# Fitting a helical minibinder to a response regulator

How does a binder cover an oily patch of protein while satisfying the polar groups around it? That was the problem posed by our target, a response regulator transcription factor from Comamonadaceae. Its site mixed methionines, branched aliphatic residues and a phenylalanine with serines, a histidine and a lysine. Every structure and binding outcome here was computed, not measured.

The target sequence: MRPSREGLLAVDVLLVEDLRNVQAAMVDMLHGLGDYRVVATISTEAEALAWLDQHPGAWGLAVIDLVLDQGSGMSVIMRCRKTAPDARVVVFSNFVSPVIRAHCLKLGADAAFDKNSELSEFAEYCAHLSPHAKRPQPSA

The starting 92-residue minibinder: NEGLDEEDVKFAKAVLELLENTPKSEISKDDLREMLRDVLRLYERVDAIYDRRKEERRRRGRSEEDEEEDEEEEEFLNKLVMIILMIEKYLQ

Modelled complex:
């Protein structure tokens, strides 16, 4: 009987967030919520798109800030869906109004949460997310 | 013709240029709230129009030209959403 490796049970996370102190806090939070391993912390749209193109299917959860100093998180959502159709994409950003949330879902996000008012909801979503279950597949 | 409405594009461009070229401290909160209301109304209207167009294109069997039209409309919606985010950030 082989000992299990903790890294083999973890879901690999792409984190797209431009502020280093927020990146660090998010990494700590995700590691504390369960079976997550942050494998990339990326600050710009261009870097995120390049990373996604180079690592198709290499991650199970993306956590995306819409507001980036250089670029937009909306393009990142769309590229996530294109490069990893079975992975989960969650928006965690300031200024997530109902219109913004609805738009993110149309682009392919699985959920969207406001950093200022929905931190607990974000944490609960991530804690209850099944790390190995594929995204439900809607009828195309 | 189904392209983007010229007045809608012109309005979005004018708002974006104002936000990019005017220091945040020089735009009143009331002006920002009015702009937000106007851009939200624009977003809701064109989103509904583009949804209907996308469904019609889907029903008739989408061509490559339809694919380009869908992308152009999606890009405009994304630009409106970015403008909304900029205004909300300025209102902080």
């Amino acid at each position: 009987m082989r000992p299990s490796r903790e890294g083999l049970l973890a879901v690999d996370v792409l984190l797209v967030e431009d502020l280093r102190n927020v990146q660090a806090a998010m990494v700590d939070m995700l590691h504390g919520l369960g079976d997550y391993r942050v494998v990339a912390t990326i600050s710009t749209e261009a870097e995120a798109l390049a990373w996604l193109d180079q690592h198709p299917g290499a991650w199970g959860l993306a956590v995306i800030d819409l507001v980036l100093d250089q670029g937009s998180g909306m393009s990142v959502i769309m590229r996530c869906r294109k490069t990893a159709p079975d992975a989960r994409v969650v928006v965690f950003s300031n200024f997530v109004s109902p219109v913004i949330r609805a738009h993110c879902l149309k682009l392919g996000a699985d959920a969207a949460f406001d950093k200022n008012s929905e931190l607990s909801e974000f944490a609960e979503y991530c804690a209850h997310l099944s790390p190995h279950a594929k995204r439900p597949q809607p009828s195309a | 013709n189904e392209g983007l409405d010229e007045e809608d594009v012109k309005f979005a461009k004018a708002v974006l240029e104002l936000l990019e070229n005017t220091p945040k401290s020089e735009i009143s909160k009331d002006d920002l709230r009015e702009m937000l209301r106007d851009v939200l109304r624009l977003y809701e209207r064109v989103d509904a129009i583009y949804d209907r167009r996308k469904e019609e294109r889907r029903r008739r069997g989408r061509s490559e030209e339809d694919e380009e039209e869908d992308e152009e409309e999606e890009e405009f919606l994304n630009k409106l959403v970015m403008i909304i985010l900029m205004i909300e950030k300025y209102l902080q």

The binder presented two helices to the site. From helix 2, Leu40 and Tyr43 lay against the target's Val99, while Asp47 and Asp51 formed salt bridges with its Lys106. Helix 3 ran from the target's Met78 and Leu107, past Met74 and Ile100, to the loop bearing Phe95. The binder's Tyr43 and Asn78 both hydrogen-bonded to the target's His103.

Each trial mutated the best design so far, which we will call the reference, and was compared with it.

## Trial 1

For Ile84Val/Glu88Met, the predicted outcome was a loss of affinity. Both helix 3 positions kept their target partners, Ile100 for residue 84 and Phe95 for residue 88, but the binder's Val81 lost touch with Ile100. Shortening isoleucine may have loosened this hydrophobic cluster, although the methionine could also have been responsible.

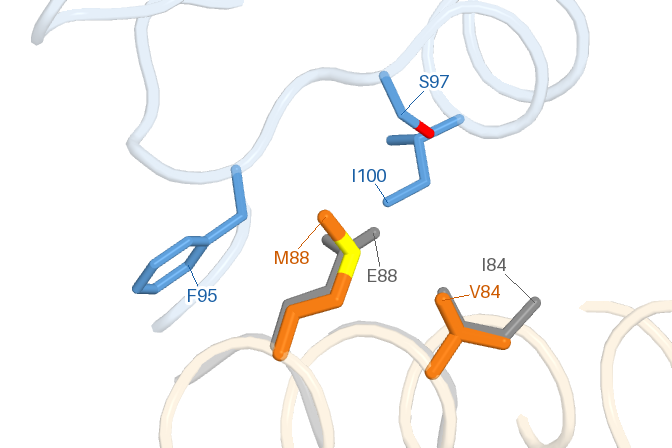
Ile84Val/Glu88Met near the target's Phe95, Ser97 and Ile100, with old side chains gray, new ones orange and target residues blue. Each close-up shows one of several predicted models, with close polar atoms joined by dashes; the discussion ignores those that don't recur across predictions.

## Trial 2

Leu77Asn/Met82Leu was computed to be negative for binding. Position 77 only grazed the target's His103, before and after. Further along helix 3, Met82 had rested on the target's Ser72 and Met74, which the shorter, branched leucine hardly reached. The binder's Val81 and Glu88 also lost packing, so the pair seemed to disturb the helix more widely.

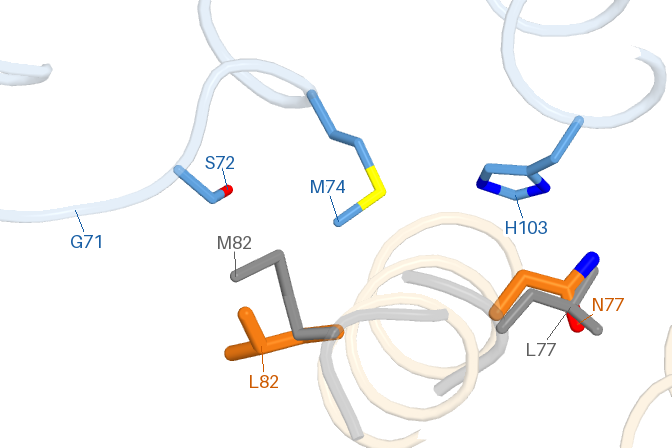
Leu77Asn/Met82Leu with the target's Gly71, Ser72, Met74 and His103.

## Trial 3

Gln92Ala gave a binder predicted to be on par with the reference. Alanine at the binder's loop end still touched the target's Phe95, and the binder's Glu88 gained a hydrogen bond to the target's Ser97. The glutamine amide appeared dispensable, but the mutation was not kept.

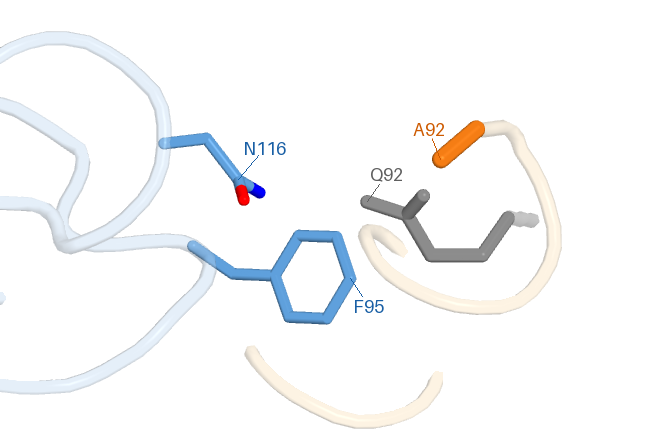
Gln92Ala beside the target's Phe95 and Asn116.

## Trial 4

With Leu77Met, modelled engagement of the target waned. Like leucine, methionine only brushed the target's His103, so the contacts did not explain the decline. The starting sequence remained the reference.

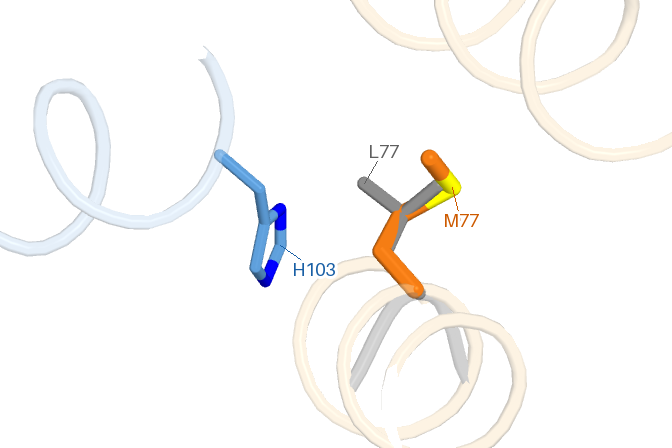
Leu77Met next to the target's His103.

## Trial 5

For Asn78Gly/Gln92Phe, the prediction was a large loss of affinity, with no reliable placement of the binder. Asn78 had lain against the target's Met74 and hydrogen-bonded to its His103. Glycine has no side chain for either job and tends to destabilize helices. That made it the likelier cause, though the new ring at 92, where glutamine had met the target's Phe95, could not be cleared.

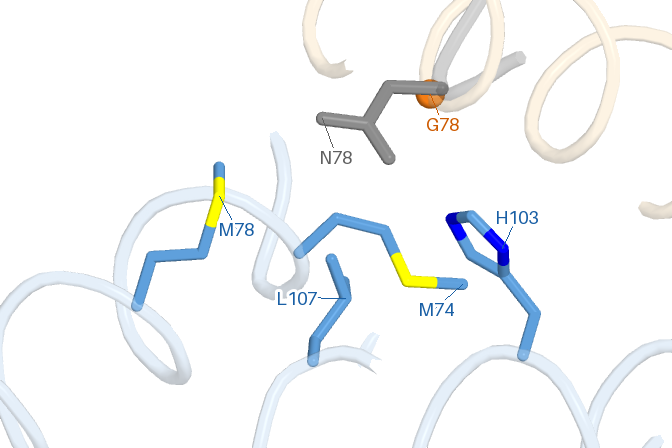
Asn78Gly amid the target's Met74, Met78, His103 and Leu107.

## Trial 6

Glu88Ile/Lys89Trp came out strongly negative for computed binding. Both original side chains had flanked the target's Phe95, and the variant yielded no trustworthy bound structure. Replacing flexible, charged chains with a branched one and a bulky ring may have crowded that loop. An aromatic neighbor was evidently no guarantee that greasier residues would fit.

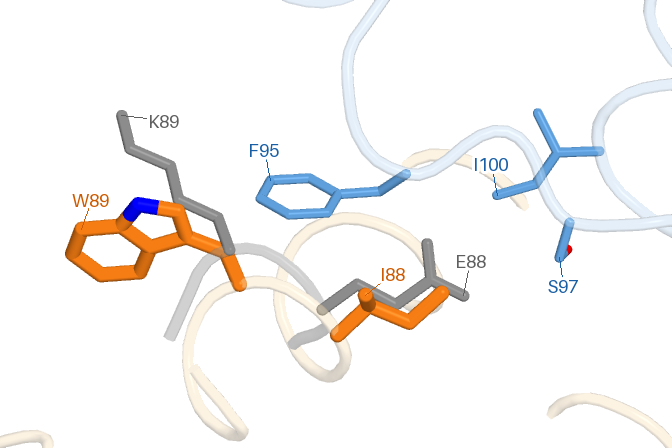
Glu88Ile/Lys89Trp around the target's Phe95, Ser97 and Ile100.

## Trial 7

Glu44Lys/Asp47Glu was expected to bind more loosely than the reference. On helix 2, position 44 lost its marginal contact with the target's Val99, while Glu47 preserved the salt bridge to Lys106. The binder's Val81 slipped off the target's Ile100. A longer acid or added positive charge near that lysine could have shifted the fit.

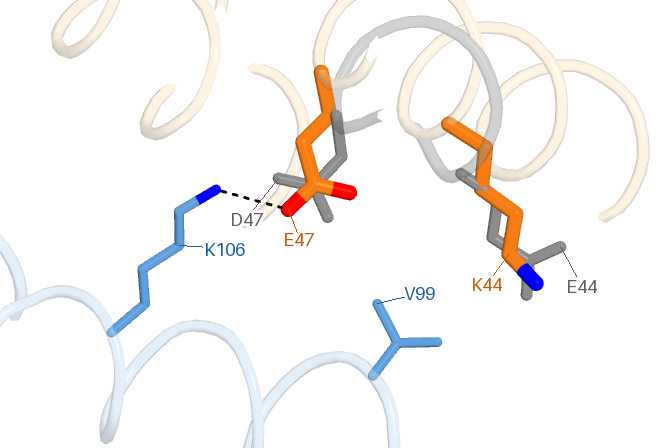
Glu44Lys/Asp47Glu with the target's Val99 and Lys106.

## Trial 8

Under Glu74Asp/Gln92Tyr, predicted engagement persisted essentially unchanged. The shorter aspartate gave up glutamate's packing on the target's Met78 and Leu107, and tyrosine scarcely met its Phe95. The binder's Glu88 again found the target's Ser97. Either these edge contacts mattered little or the hydrogen bond offset their loss. The reference stayed as it was.

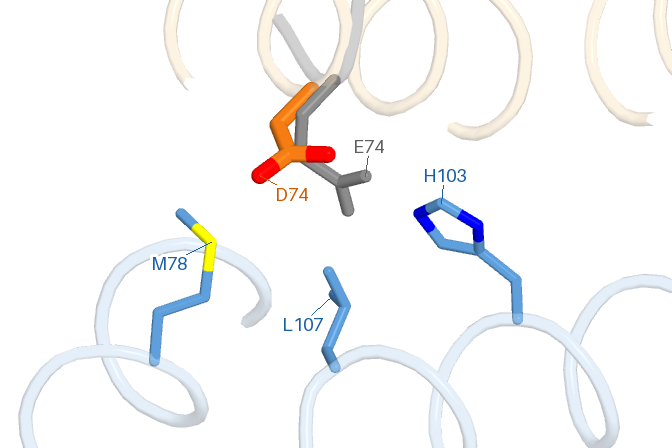
Glu74Asp near the target's Met78, His103 and Leu107.

## Trial 9

For Lys29Glu/Glu88Gln, the predicted outcome was a gain of affinity, and the pair entered the reference. Position 29, on helix 2, had no lasting target contact in either form. Glu88 had simply leaned on the target's Phe95, whereas Gln88 hydrogen-bonded to that residue's backbone and to Ser97. The binder's Leu85 meanwhile let go of the target's Val67.

An amide can donate as well as accept hydrogen bonds, and costs less to bury than a carboxylate. That plausibly suited this loop, although a contribution from position 29 was not excluded.

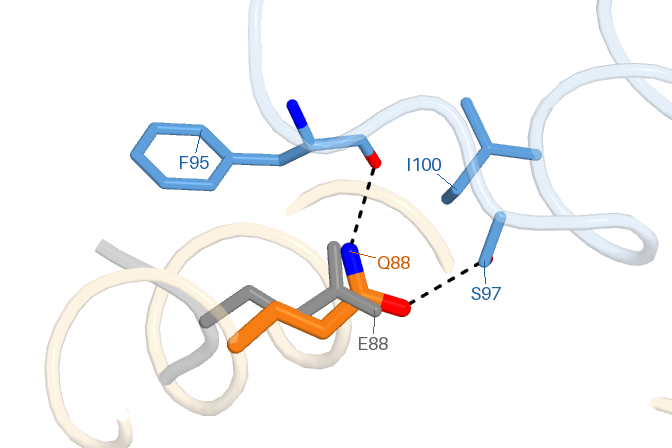
Glu88Gln facing the target's Phe95, Ser97 and Ile100.

## Trial 10

Tyr43Phe/Ile84Trp was computed to be very negative for binding, and no dependable complex emerged. Phenylalanine lacked the hydroxyl with which Tyr43 had bonded to the target's His103. Tryptophan put a large ring where Ile84 had nestled against the target's Ile100. The missing bond, the crowding or both could have been responsible.

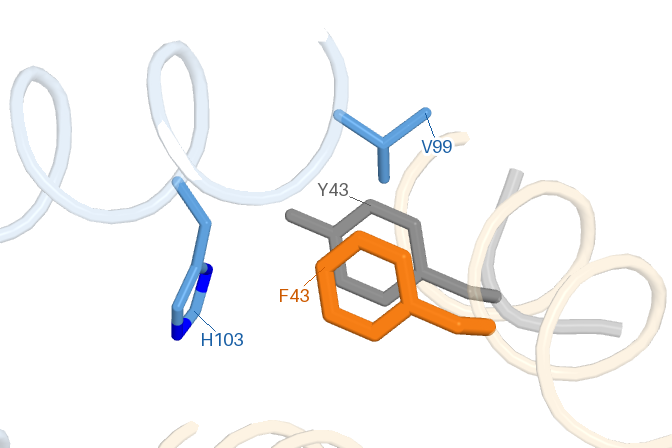
Tyr43Phe beside the target's Val99 and His103.

## Trial 11

Val81Thr/Lys89Arg was predicted to be a looser binder. Arginine kept lysine's contact with the target's Phe95. Threonine, though shaped like valine, retained the target's His103 but lost Met74. Exchanging a methyl for a hydroxyl in this oily stretch of helix 3 seemed the more probable cost.

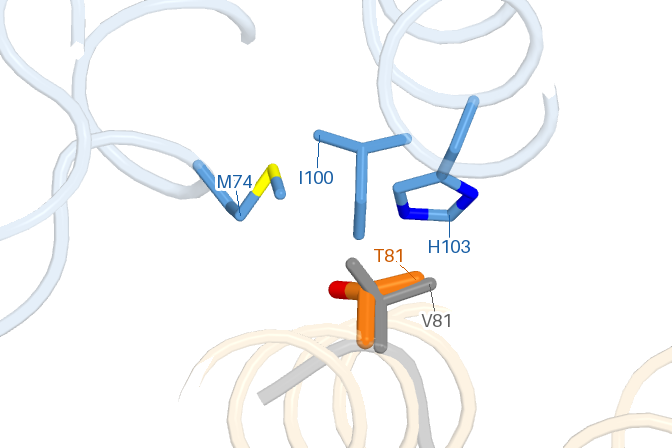
Val81Thr among the target's Met74, Ile100 and His103.

## Trial 12

With Glu7Asp, modelled engagement intensified, and this variant became the reference. Neither acid, out on helix 1, made steady contact with the target. The binder's Asn78 regained packing on the target's Met74, which had lapsed along the way, but the contacts did not reveal how a distant mutation could help.

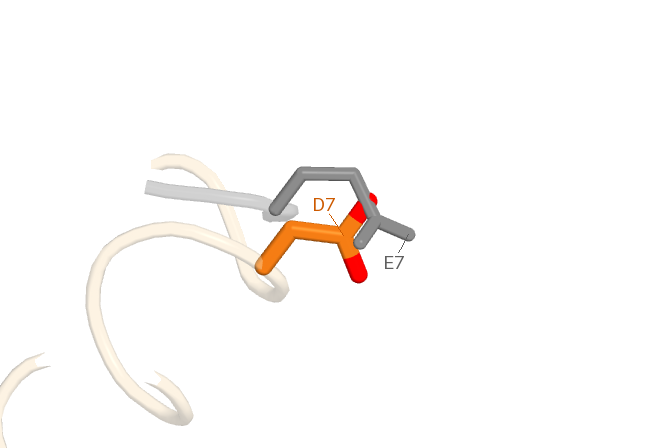
Glu7Asp, with no target residue close enough to be drawn.

## Trial 13

For Asn78His/Lys89Glu, the predicted outcome was a steep loss of affinity. Histidine still touched the target's Met74 but lacked asparagine's hydrogen bond to His103. Glutamate at 89 stayed against the target's Phe95. As in trial 5, suspicion fell on removing Asn78, though the accompanying charge reversal left the cause open.

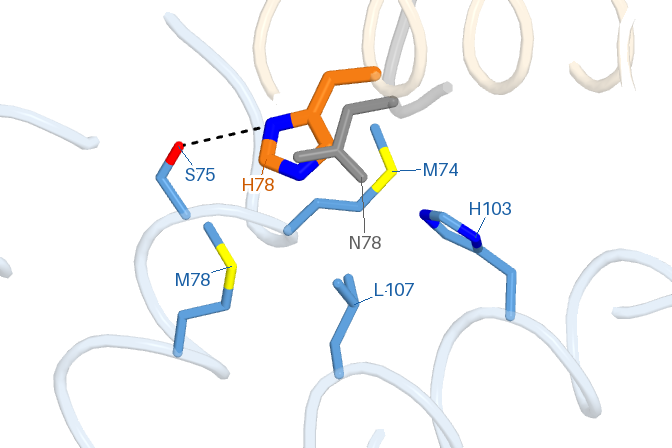
Asn78His with the target's Met74, Ser75, Met78, His103 and Leu107.

## Trial 14

Against the reference, Gln92Ile was computed to be negative for binding. Isoleucine touched the target's Phe95 just as glutamine had, so the contacts offered no explanation. Since alanine had been tolerated earlier, branching near the backbone may have been more troublesome than losing the amide.

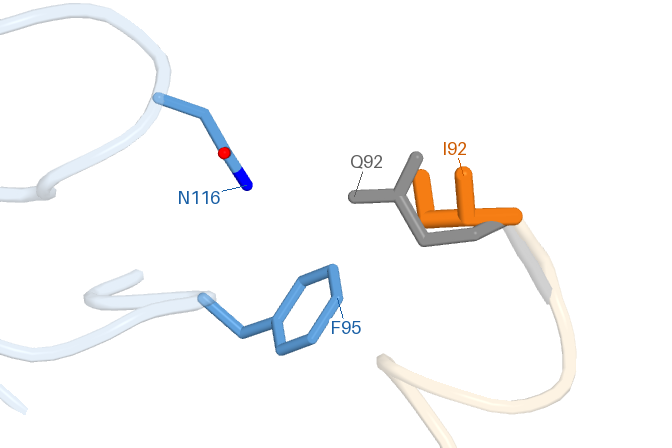
Gln92Ile alongside the target's Phe95 and Asn116.

## Trial 15

Leu85Val was expected to bind far more loosely. Leucine had reached from helix 3 into a hollow lined by the target's Leu66, Phe95 and Ile100, and valine reached only Ile100. New packing of the binder's Met82 on the target's Ser72 did not compensate. This single mutation suggested that hydrophobic character was insufficient without the length to fill the hollow.

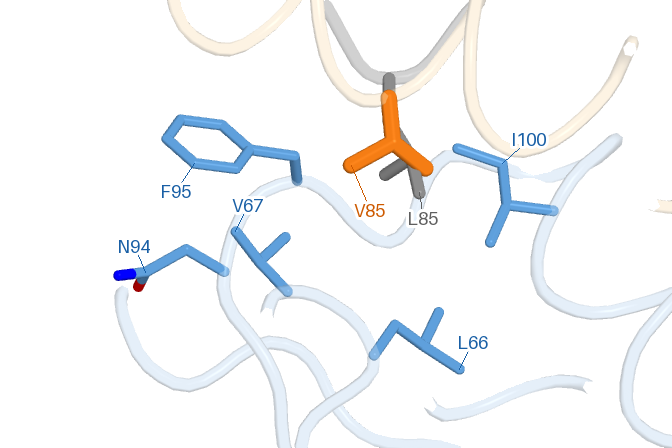
Leu85Val amid the target's Leu66, Val67, Asn94, Phe95 and Ile100.

## Trial 16

With Glu74Ala/Leu77Glu, predicted engagement held about level, and neither mutation was retained. Alanine kept the target's Met78 but lost Leu107, while Glu77 settled more closely on His103 than leucine had. The binder's Glu71 gained a salt bridge to the target's Lys82, and the binder's Met82 met the target's Ser72. Gains and losses may have cancelled.

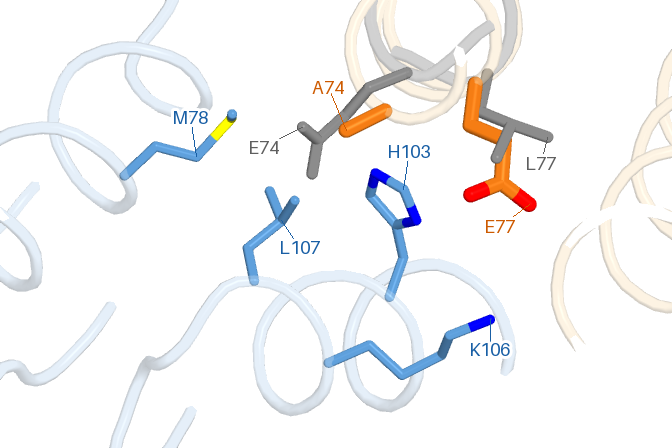
Glu74Ala/Leu77Glu near the target's Met78, His103, Lys106 and Leu107.

## Trial 17

For Gln88Trp, the prediction was a large loss of affinity. Tryptophan lay against the target's Phe95 but forfeited the hydrogen bonds to its backbone and to Ser97. The binder's Asn78 and Lys89 also lost packing, although its Met82 gained some. Aromatic bulk appeared a poor substitute for a well-placed amide.

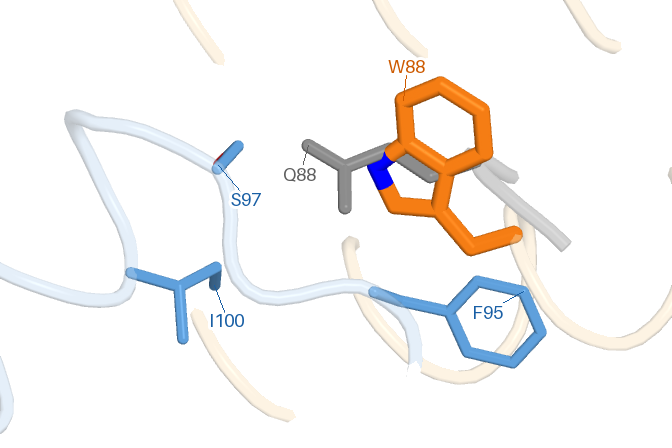
Gln88Trp against the target's Phe95, Ser97 and Ile100.

## Trial 18

Glu74Gln/Val81Ile was computed to be positive for binding and became the reference. Glutamine preserved the packing on the target's Met78 and Leu107 without bringing a charge to them. Isoleucine kept valine's contacts with the target's Met74 and His103 and extended to Ile100. Better filling of that space was a reasonable explanation, but neither mutation was tried alone.

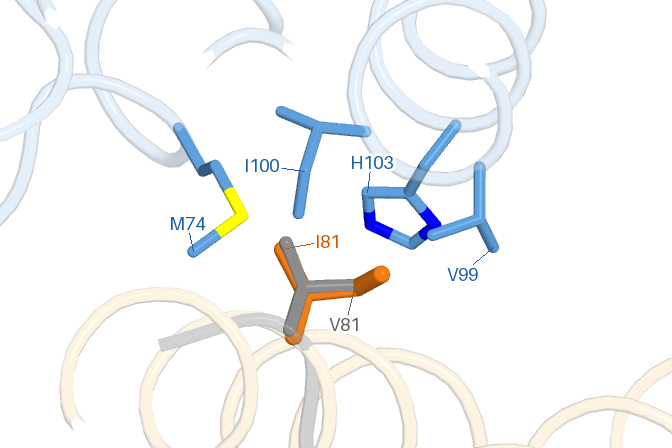
Glu74Gln/Val81Ile, shown at position 81 with the target's Met74, Val99, Ile100 and His103.

## What the predictions favored

The best design carried Glu7Asp/Lys29Glu/Glu74Gln/Val81Ile/Glu88Gln. It had a confidently modelled interface and was predicted to bind far better than the start.

Its sequence: NEGLDEDDVKFAKAVLELLENTPKSEISEDDLREMLRDVLRLYERVDAIYDRRKEERRRRGRSEEDEEEDEEEQEFLNKLIMIILMIQKYLQ

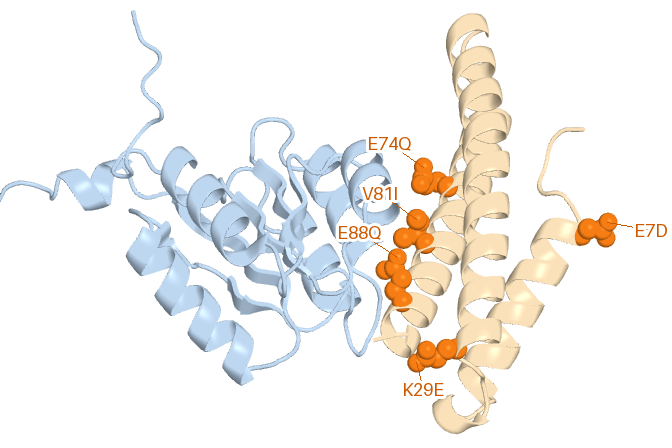
The final complex, with the target pale blue, the binder pale orange and side chains differing from the start as orange spheres.

At the center, the predictions favored aliphatic side chains of the right reach. The clearest case was the binder's Leu85, set among the target's Leu66, Val67, Phe95 and Ile100. Beside it, the binder's Ile81 and Ile84 covered the target's Ile100, its Met82 met Met74, and its Leu40 met Val99.

Around that core, the favored designs offered specific polar partners: Gln88 for the target's Phe95 backbone and Ser97, Tyr43 and Asn78 for its His103, and Asp47 and Asp51 for its Lys106. Apart from Gln88, the evidence for these came from paired mutations or from contacts alone. The binder's edge positions 74 and 92 were more forgiving, though isoleucine at 92 was disfavored.

The predictions argued most directly against shortening the binder's Leu85 or putting tryptophan at 88. More tentatively, they warned against a hydroxyl at 81, bulky rings at 84 or 89, and removing the hydrogen bonds to the target's His103. They favored a snug hydrophobic center, bordered by polar side chains that each had a partner.